Substitutions in a minibinder against citrate lyase acyl carrier protein

The target was the citrate lyase acyl carrier protein from Synergistales: MIETIAQAGTLESSDCLVTVSPSPTLELECRGATAGLFAERNRAVVESVLRERGLTGAKVQIQDQGALELTLRARIGTALDRARGGAR

The starting binder was: PSPSEIFLRQFKGQAKTLLRLAKEDPDFAKILQKFVKEEVEKYKGKNKELVEVFESFLRELKKIIEAH

Predicted complex (target, then binder):
Amino acid sequence: MIETIAQAGTLESSDCLVTVSPSPTLELECRGATAGLFAERNRAVVESVLRERGLTGAKVQIQDQGALELTLRARIGTALDRARGGAR
Amino acid sequence: PSPSEIFLRQFKGQAKTLLRLAKEDPDFAKILQKFVKEEVEKYKGKNKELVEVFESFLRELKKIIEAH
């Protein structure tokens, strides 16, 4: 389980800012001009990254500035690793 | 165009930005490296151009990670 609040990323063009915090289930909030358009993709990515890490839940907040899926996936992974007690 | 051709175009369009983001965040750089290496293995022997583009990118990304 994640233990603290953590962030990865920026609000620069083509990037995203990902904030994660403890939650027993997945709570996903997406913001940005394309949030509605990519809602299914964003949820699938978050679920995949959580599953890879054996996590059952987290509150994940994404502020997307046009990030590629690869960028989003990397930022989510970084934020979750930071929240699990440091750089794993 | 095929899904891999679309992905390659999108990646090429953002490669410079990805390298800059990697310079700014060592943790991001390492996870990005992992994902691009996985893509190279997925397409090795299947899409020569995509593999060549990703391998060139990995060469630049390695320099960035080593500079950290």

All structures and outcomes here were computed rather than measured, so every statement about binding is a prediction.

The first variant, F11L in binder helix 1, ranked about level with the start, which remained the current lead. The phenylalanine had rested against target L70, whereas leucine found no steady partner, suggesting that this contact was dispensable.

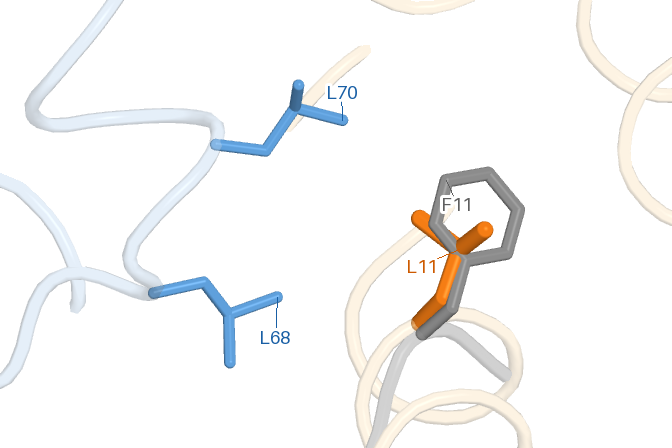
F11L beside target L68 and L70, with the old side chain gray, the new one orange and target residues blue. Each close-up shows one of several predicted models, with close polar atoms joined by dashes; the text counts only contacts that most of the models share.

F7L, also in helix 1, ranked far higher and became the current lead. Neither side chain steadily touched the target, but binder F11 now reached target L68, and binder L32 reached target A74. The effect was presumably indirect, with the smaller residue perhaps letting the helices settle more closely.

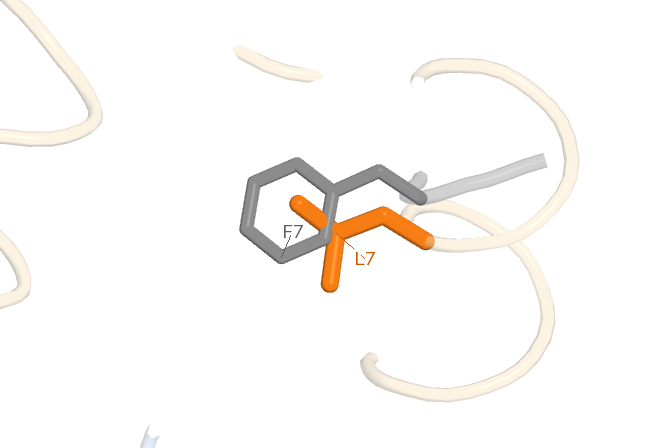
F7L, with no target residue close enough to draw.

With L21S+L32Y+E39L, predicted affinity was lower. In helix 1, serine traded leucine's contact with target D15 for a hydrogen bond to target R75. In helix 2, tyrosine spread from target A74 to L70 and T71, hydrogen-bonding to the threonine, while L39 retained the contact with target L70. Binder F11 and D27 lost their packing against target L70 and R82, respectively. The new bonds brought no net benefit, and no single substitution could be blamed.

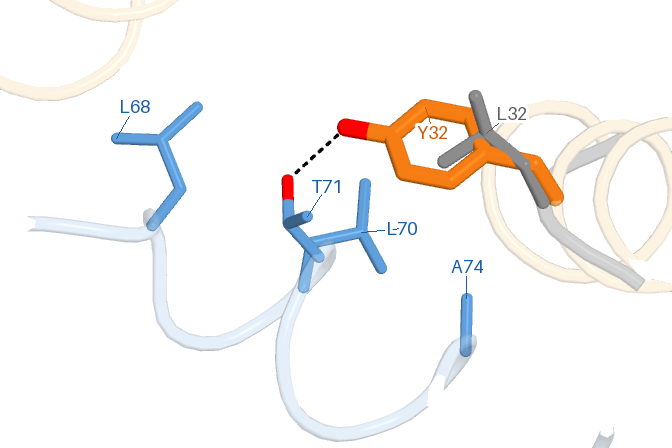
L32Y with target L68, L70, T71 and A74.

Q14M in helix 1 was predicted to be very harmful. Methionine still lay against target S14 and L68 but could not reproduce glutamine's hydrogen bond to the target G66 backbone, and binder F11 slipped off target L68. Whether the lost bond or methionine's own fit mattered could not be told from this comparison.

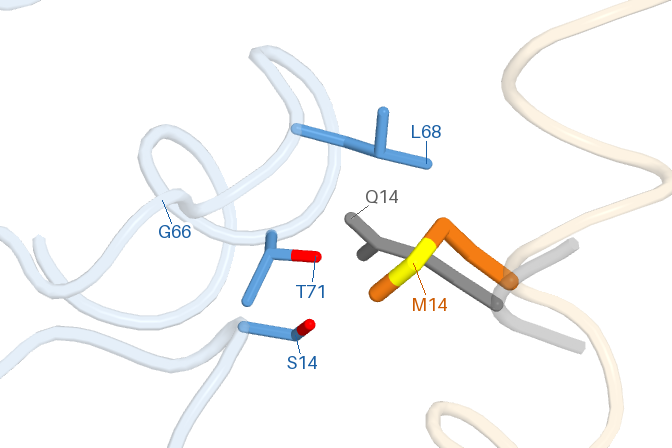
Q14M with target S14, G66, L68 and T71.

Q10D+Q14H+L18Q, all in helix 1, ranked higher and joined F7L in the current lead. Aspartate only grazed target L68, where glutamine had rested, and histidine kept L68 but gave up target S14 and G66. Q18 preserved leucine's contact with target T71 while adding hydrogen bonds to it and to the target S14 backbone. An amide suits such polar neighbors, although the gain belonged to the three substitutions together.

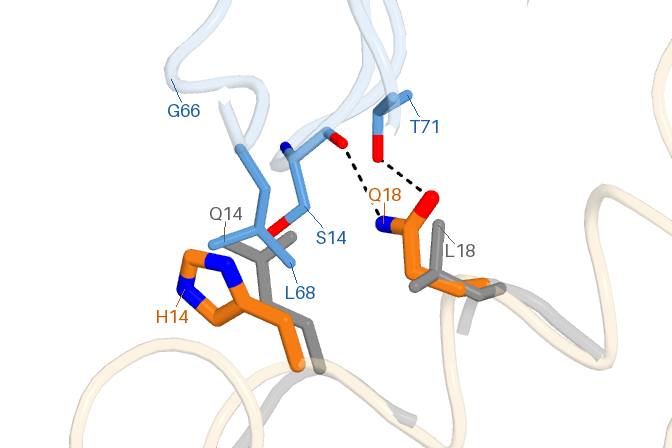
Q14H and L18Q with target S14, G66, L68 and T71.

E39P in helix 2 lowered predicted affinity. Glutamate had leaned on target L70, but proline made no lasting contact, and binder F11 lost target L68. Proline lacks the backbone hydrogen that a helix uses for bonding, so local distortion was a plausible cause.

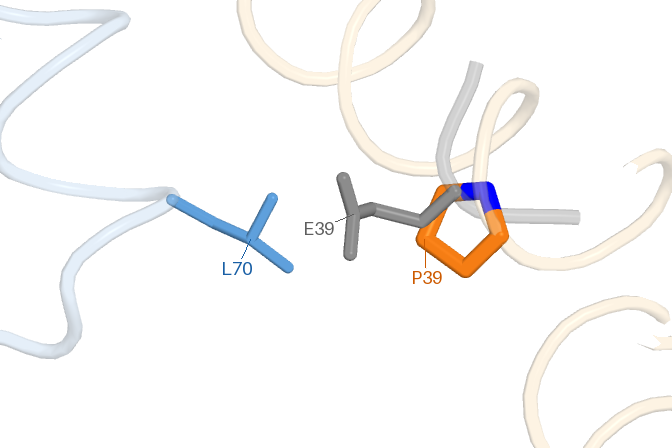
E39P near target L70.

H14M+F28Q+L32W ranked far lower. Beforehand, H14 had touched target L68, while in helix 2 F28 had covered target T71, A74 and R75, and L32 had met target L70 and A74. The variant could not be placed reliably on the target, so its contacts were unknown. Losing one hydrophobic side chain while enlarging its neighbor may have spoiled the fit, but methionine could also have contributed.

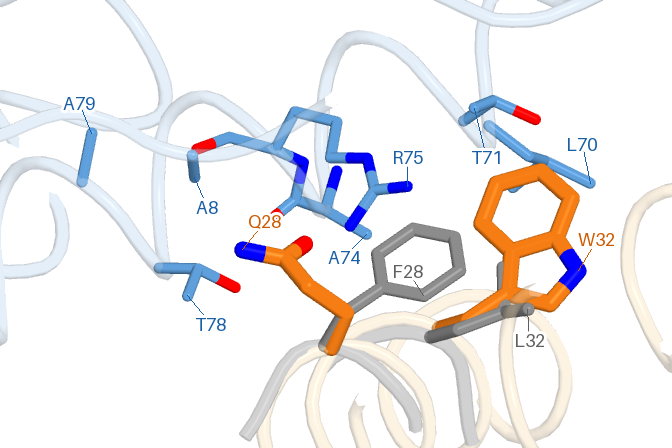
F28Q and L32W laid onto the earlier design's pose, with target A8, L70, T71, A74, R75, T78 and A79.

L32Y alone was predicted to be harmless, and the current lead stood. Tyrosine kept target L70 and A74 and added T71, while binder Q18 shifted toward target L68, losing its bond to target S14 and its packing against T71. There seemed to be room for a ring, but no net reward.

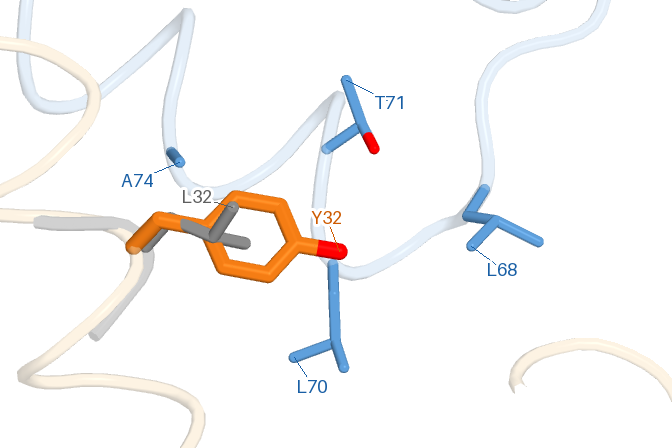
L32Y among target L68, L70, T71 and A74.

Predicted affinity was much lower with F28H. Histidine touched the same target residues, T71, A74 and R75, but binder L32 lost target A74, and Q18 rearranged as in the preceding variant. Since that rearrangement had been tolerated, the likelier problem was a smaller, more polar ring covering this patch less well.

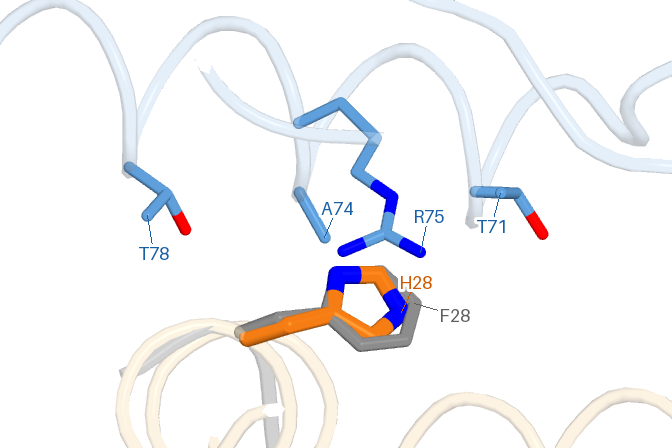
F28H against target T71, A74, R75 and T78.

F35A in helix 2 left the ranking about unchanged and was not kept. Phenylalanine had lain across target R73 and A74, whereas alanine merely brushed target L70. The large ring apparently contributed little on balance.

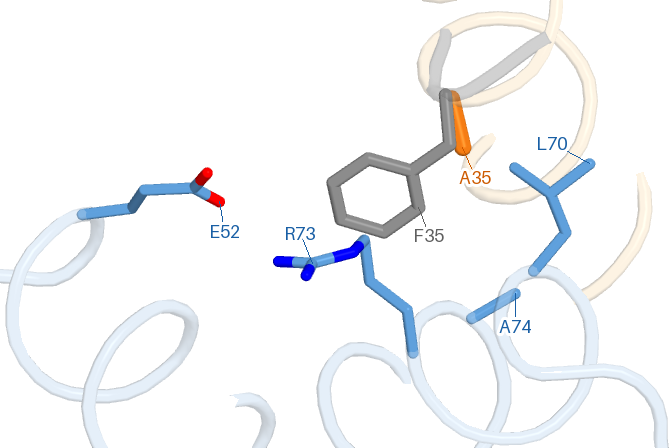
F35A with target E52, L70, R73 and A74.

At the same position, F35V was predicted to be helpful and entered the current lead. Valine held target R73 and A74 and added L70, although binder E39 let go of that leucine. A compact, branched side chain probably filled this space better than either the ring or alanine's methyl group.

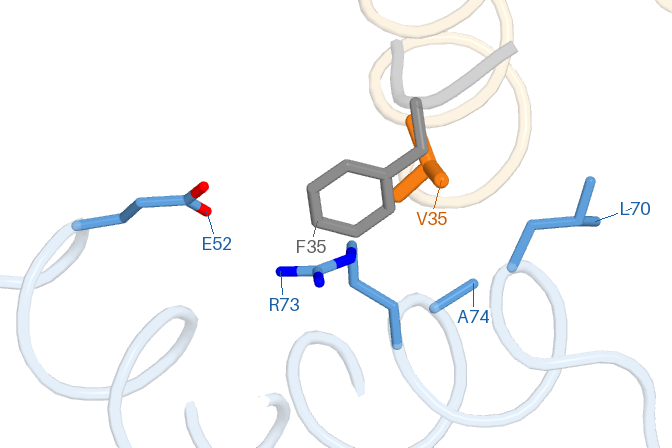
F35V with target E52, L70, R73 and A74.

D27S+I31M+L32Y, all in helix 2, ranked lower. Serine replaced the salt bridge to target R82 with a hydrogen bond, and D25 in the binder's loop lost its own bridge to R82. Methionine kept target A74 and G77 but lost T78, while tyrosine added target L70 and T71. Binder K34 also approached the similarly charged target R53. Because L32Y alone had been tolerated earlier, suspicion fell on the weakened charge pairing or the fit at position 31.

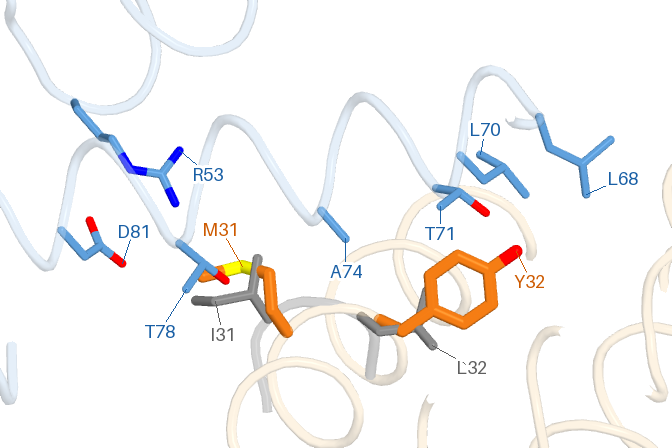
I31M and L32Y with target R53, L68, L70, T71, A74, T78 and D81.

H14I made little difference to predicted affinity, so histidine stayed. Both residues sat against target S14 and L68, suggesting that a branched hydrocarbon could serve here. Elsewhere, binder D10 gained contact with target L68, and binder F28 lost target T71.

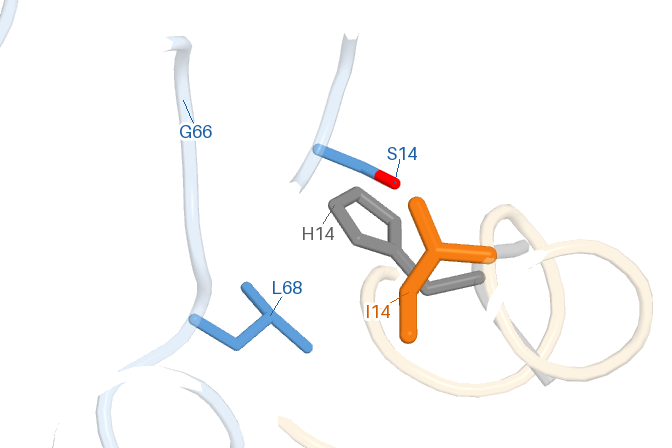
H14I beside target S14, G66 and L68.

R20N in helix 1 ranked alongside the current lead without replacing it. Arginine's salt bridge to target E12 disappeared, and asparagine found no stable partner. Binder F11 and H14 also lost target L68 and S14, respectively. This charge pair appeared to be worth little.

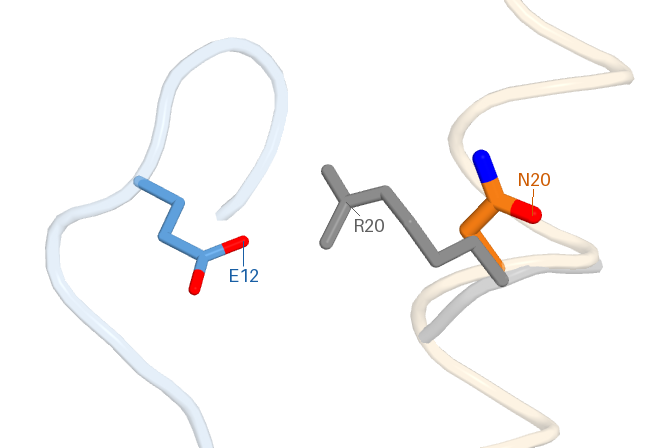
R20N near target E12.

D27E was predicted to be harmless but was not carried forward. Glutamate preserved both the packing and the salt bridge with target R82, whose flexible side chain could presumably accommodate an acid of either length.

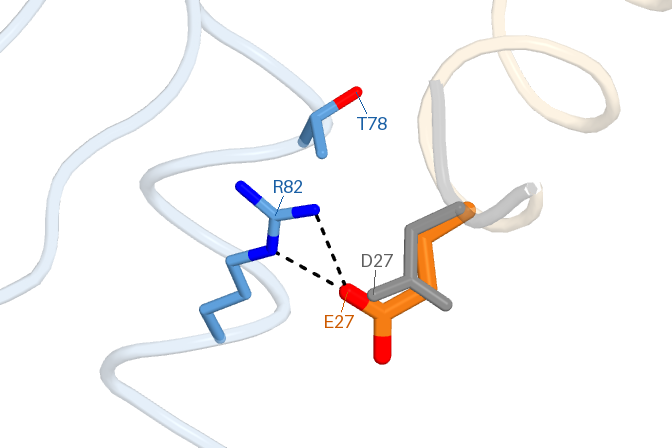
D27E with target T78 and R82.

For H14L+F28Q+I31T, predicted affinity was lower. Leucine retained target S14 and L68. Glutamine lost target T71 but hydrogen-bonded to target R75 and T78, and threonine exchanged isoleucine's packing against T78 for a hydrogen bond. Binder Q18 lost its bond to target S14, and binder K34 neared target R53. Polar bonds seemed a poor replacement for hydrophobic cover, consistent with F28H, though the individual effects were not separated.

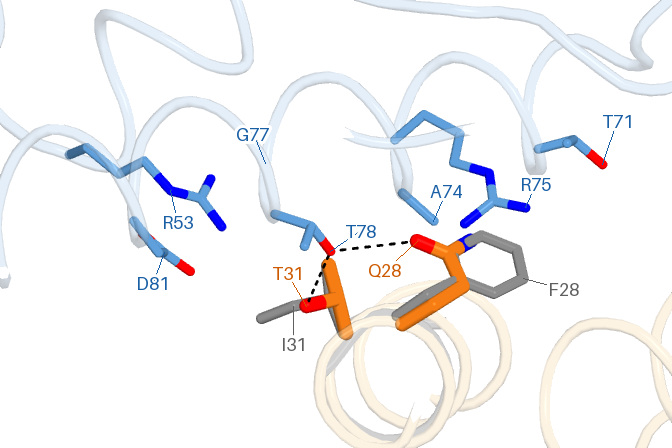
I31T and F28Q with target R53, T71, A74, R75, G77, T78 and D81.

H14Y ranked lower than the current lead. Like histidine, tyrosine met target S14 and L68, and binder E39 regained target L70. These contacts did not explain the drop, though the larger ring may have fitted awkwardly.

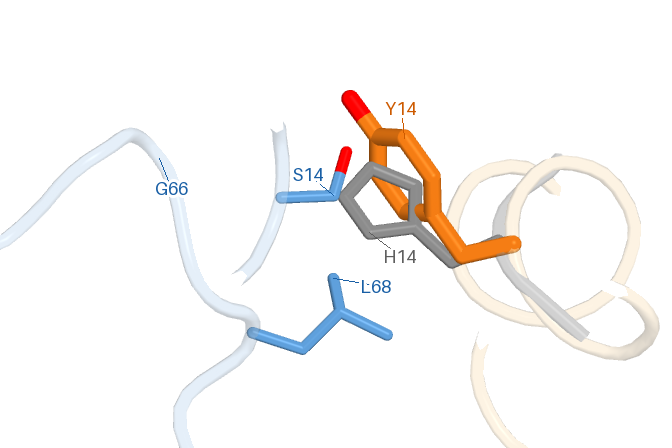
H14Y beside target S14, G66 and L68.

D10Q+H14Q+D27E left predicted affinity about the same and was not adopted. Q10 restored fuller contact with target L68, Q14 recovered the bond to the target G66 backbone, and E27 kept the bridge to target R82, while binder F28 lost target T71. Regaining the backbone bond offered no evident advantage in this combination.

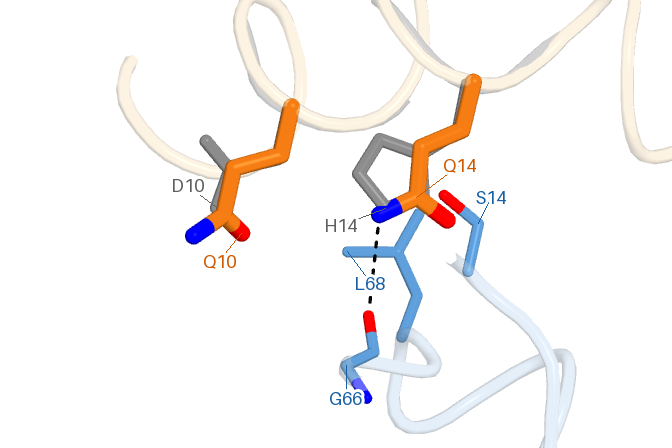
H14Q and D10Q with target S14, G66 and L68.

Q18L ranked about level, and glutamine stayed. Leucine touched target T71 without the hydrogen bonds to it or to target S14, and binder F28 lost its contact with T71. Those bonds thus looked dispensable in this background, leaving the earlier gain from Q10D+Q14H+L18Q without a single identifiable source.

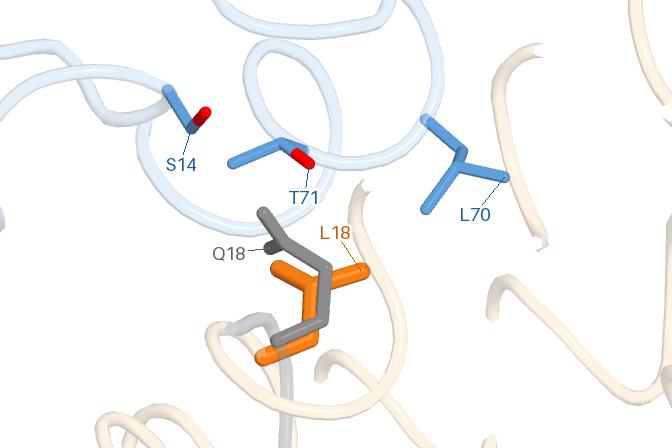
Q18L with target S14, L70 and T71.

The best design overall carried F7L+Q10D+Q14H+L18Q+F35V, ranked far higher than the start and had a confidently predicted interface. Its sequence was: PSPSEILLRDFKGHAKTQLRLAKEDPDFAKILQKVVKEEVEKYKGKNKELVEVFESFLRELKKIIEAH

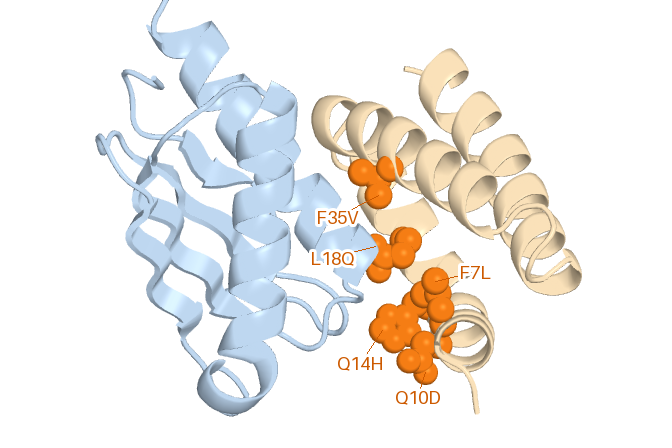
The whole final complex, with the target pale blue, the binder pale orange and side chains that differ from the start as orange spheres.

Taken together, the predictions favored a hydrophobic face on binder helix 2 against the target helix spanning L70 to T78. Phenylalanine at binder position 28 had the clearest support, accompanied by compact valine at 35, leucine or tyrosine at 32, and isoleucine at 31, which was never changed alone. Beside this face, they appeared to favor acids, with binder D25 pairing with target R75 and R82, and either aspartate or glutamate at 27 meeting R82.

In binder helix 1, the predictions strongly favored leucine over phenylalanine at position 7, despite its lack of steady target contact. Position 14 accepted histidine, isoleucine or glutamine, position 18 accepted glutamine or leucine, and F11 and R20 were replaceable. The choices predicted to be worth avoiding were methionine or tyrosine at 14, a polar residue at 28, proline at 39 and, less certainly, loss of the acid at 27.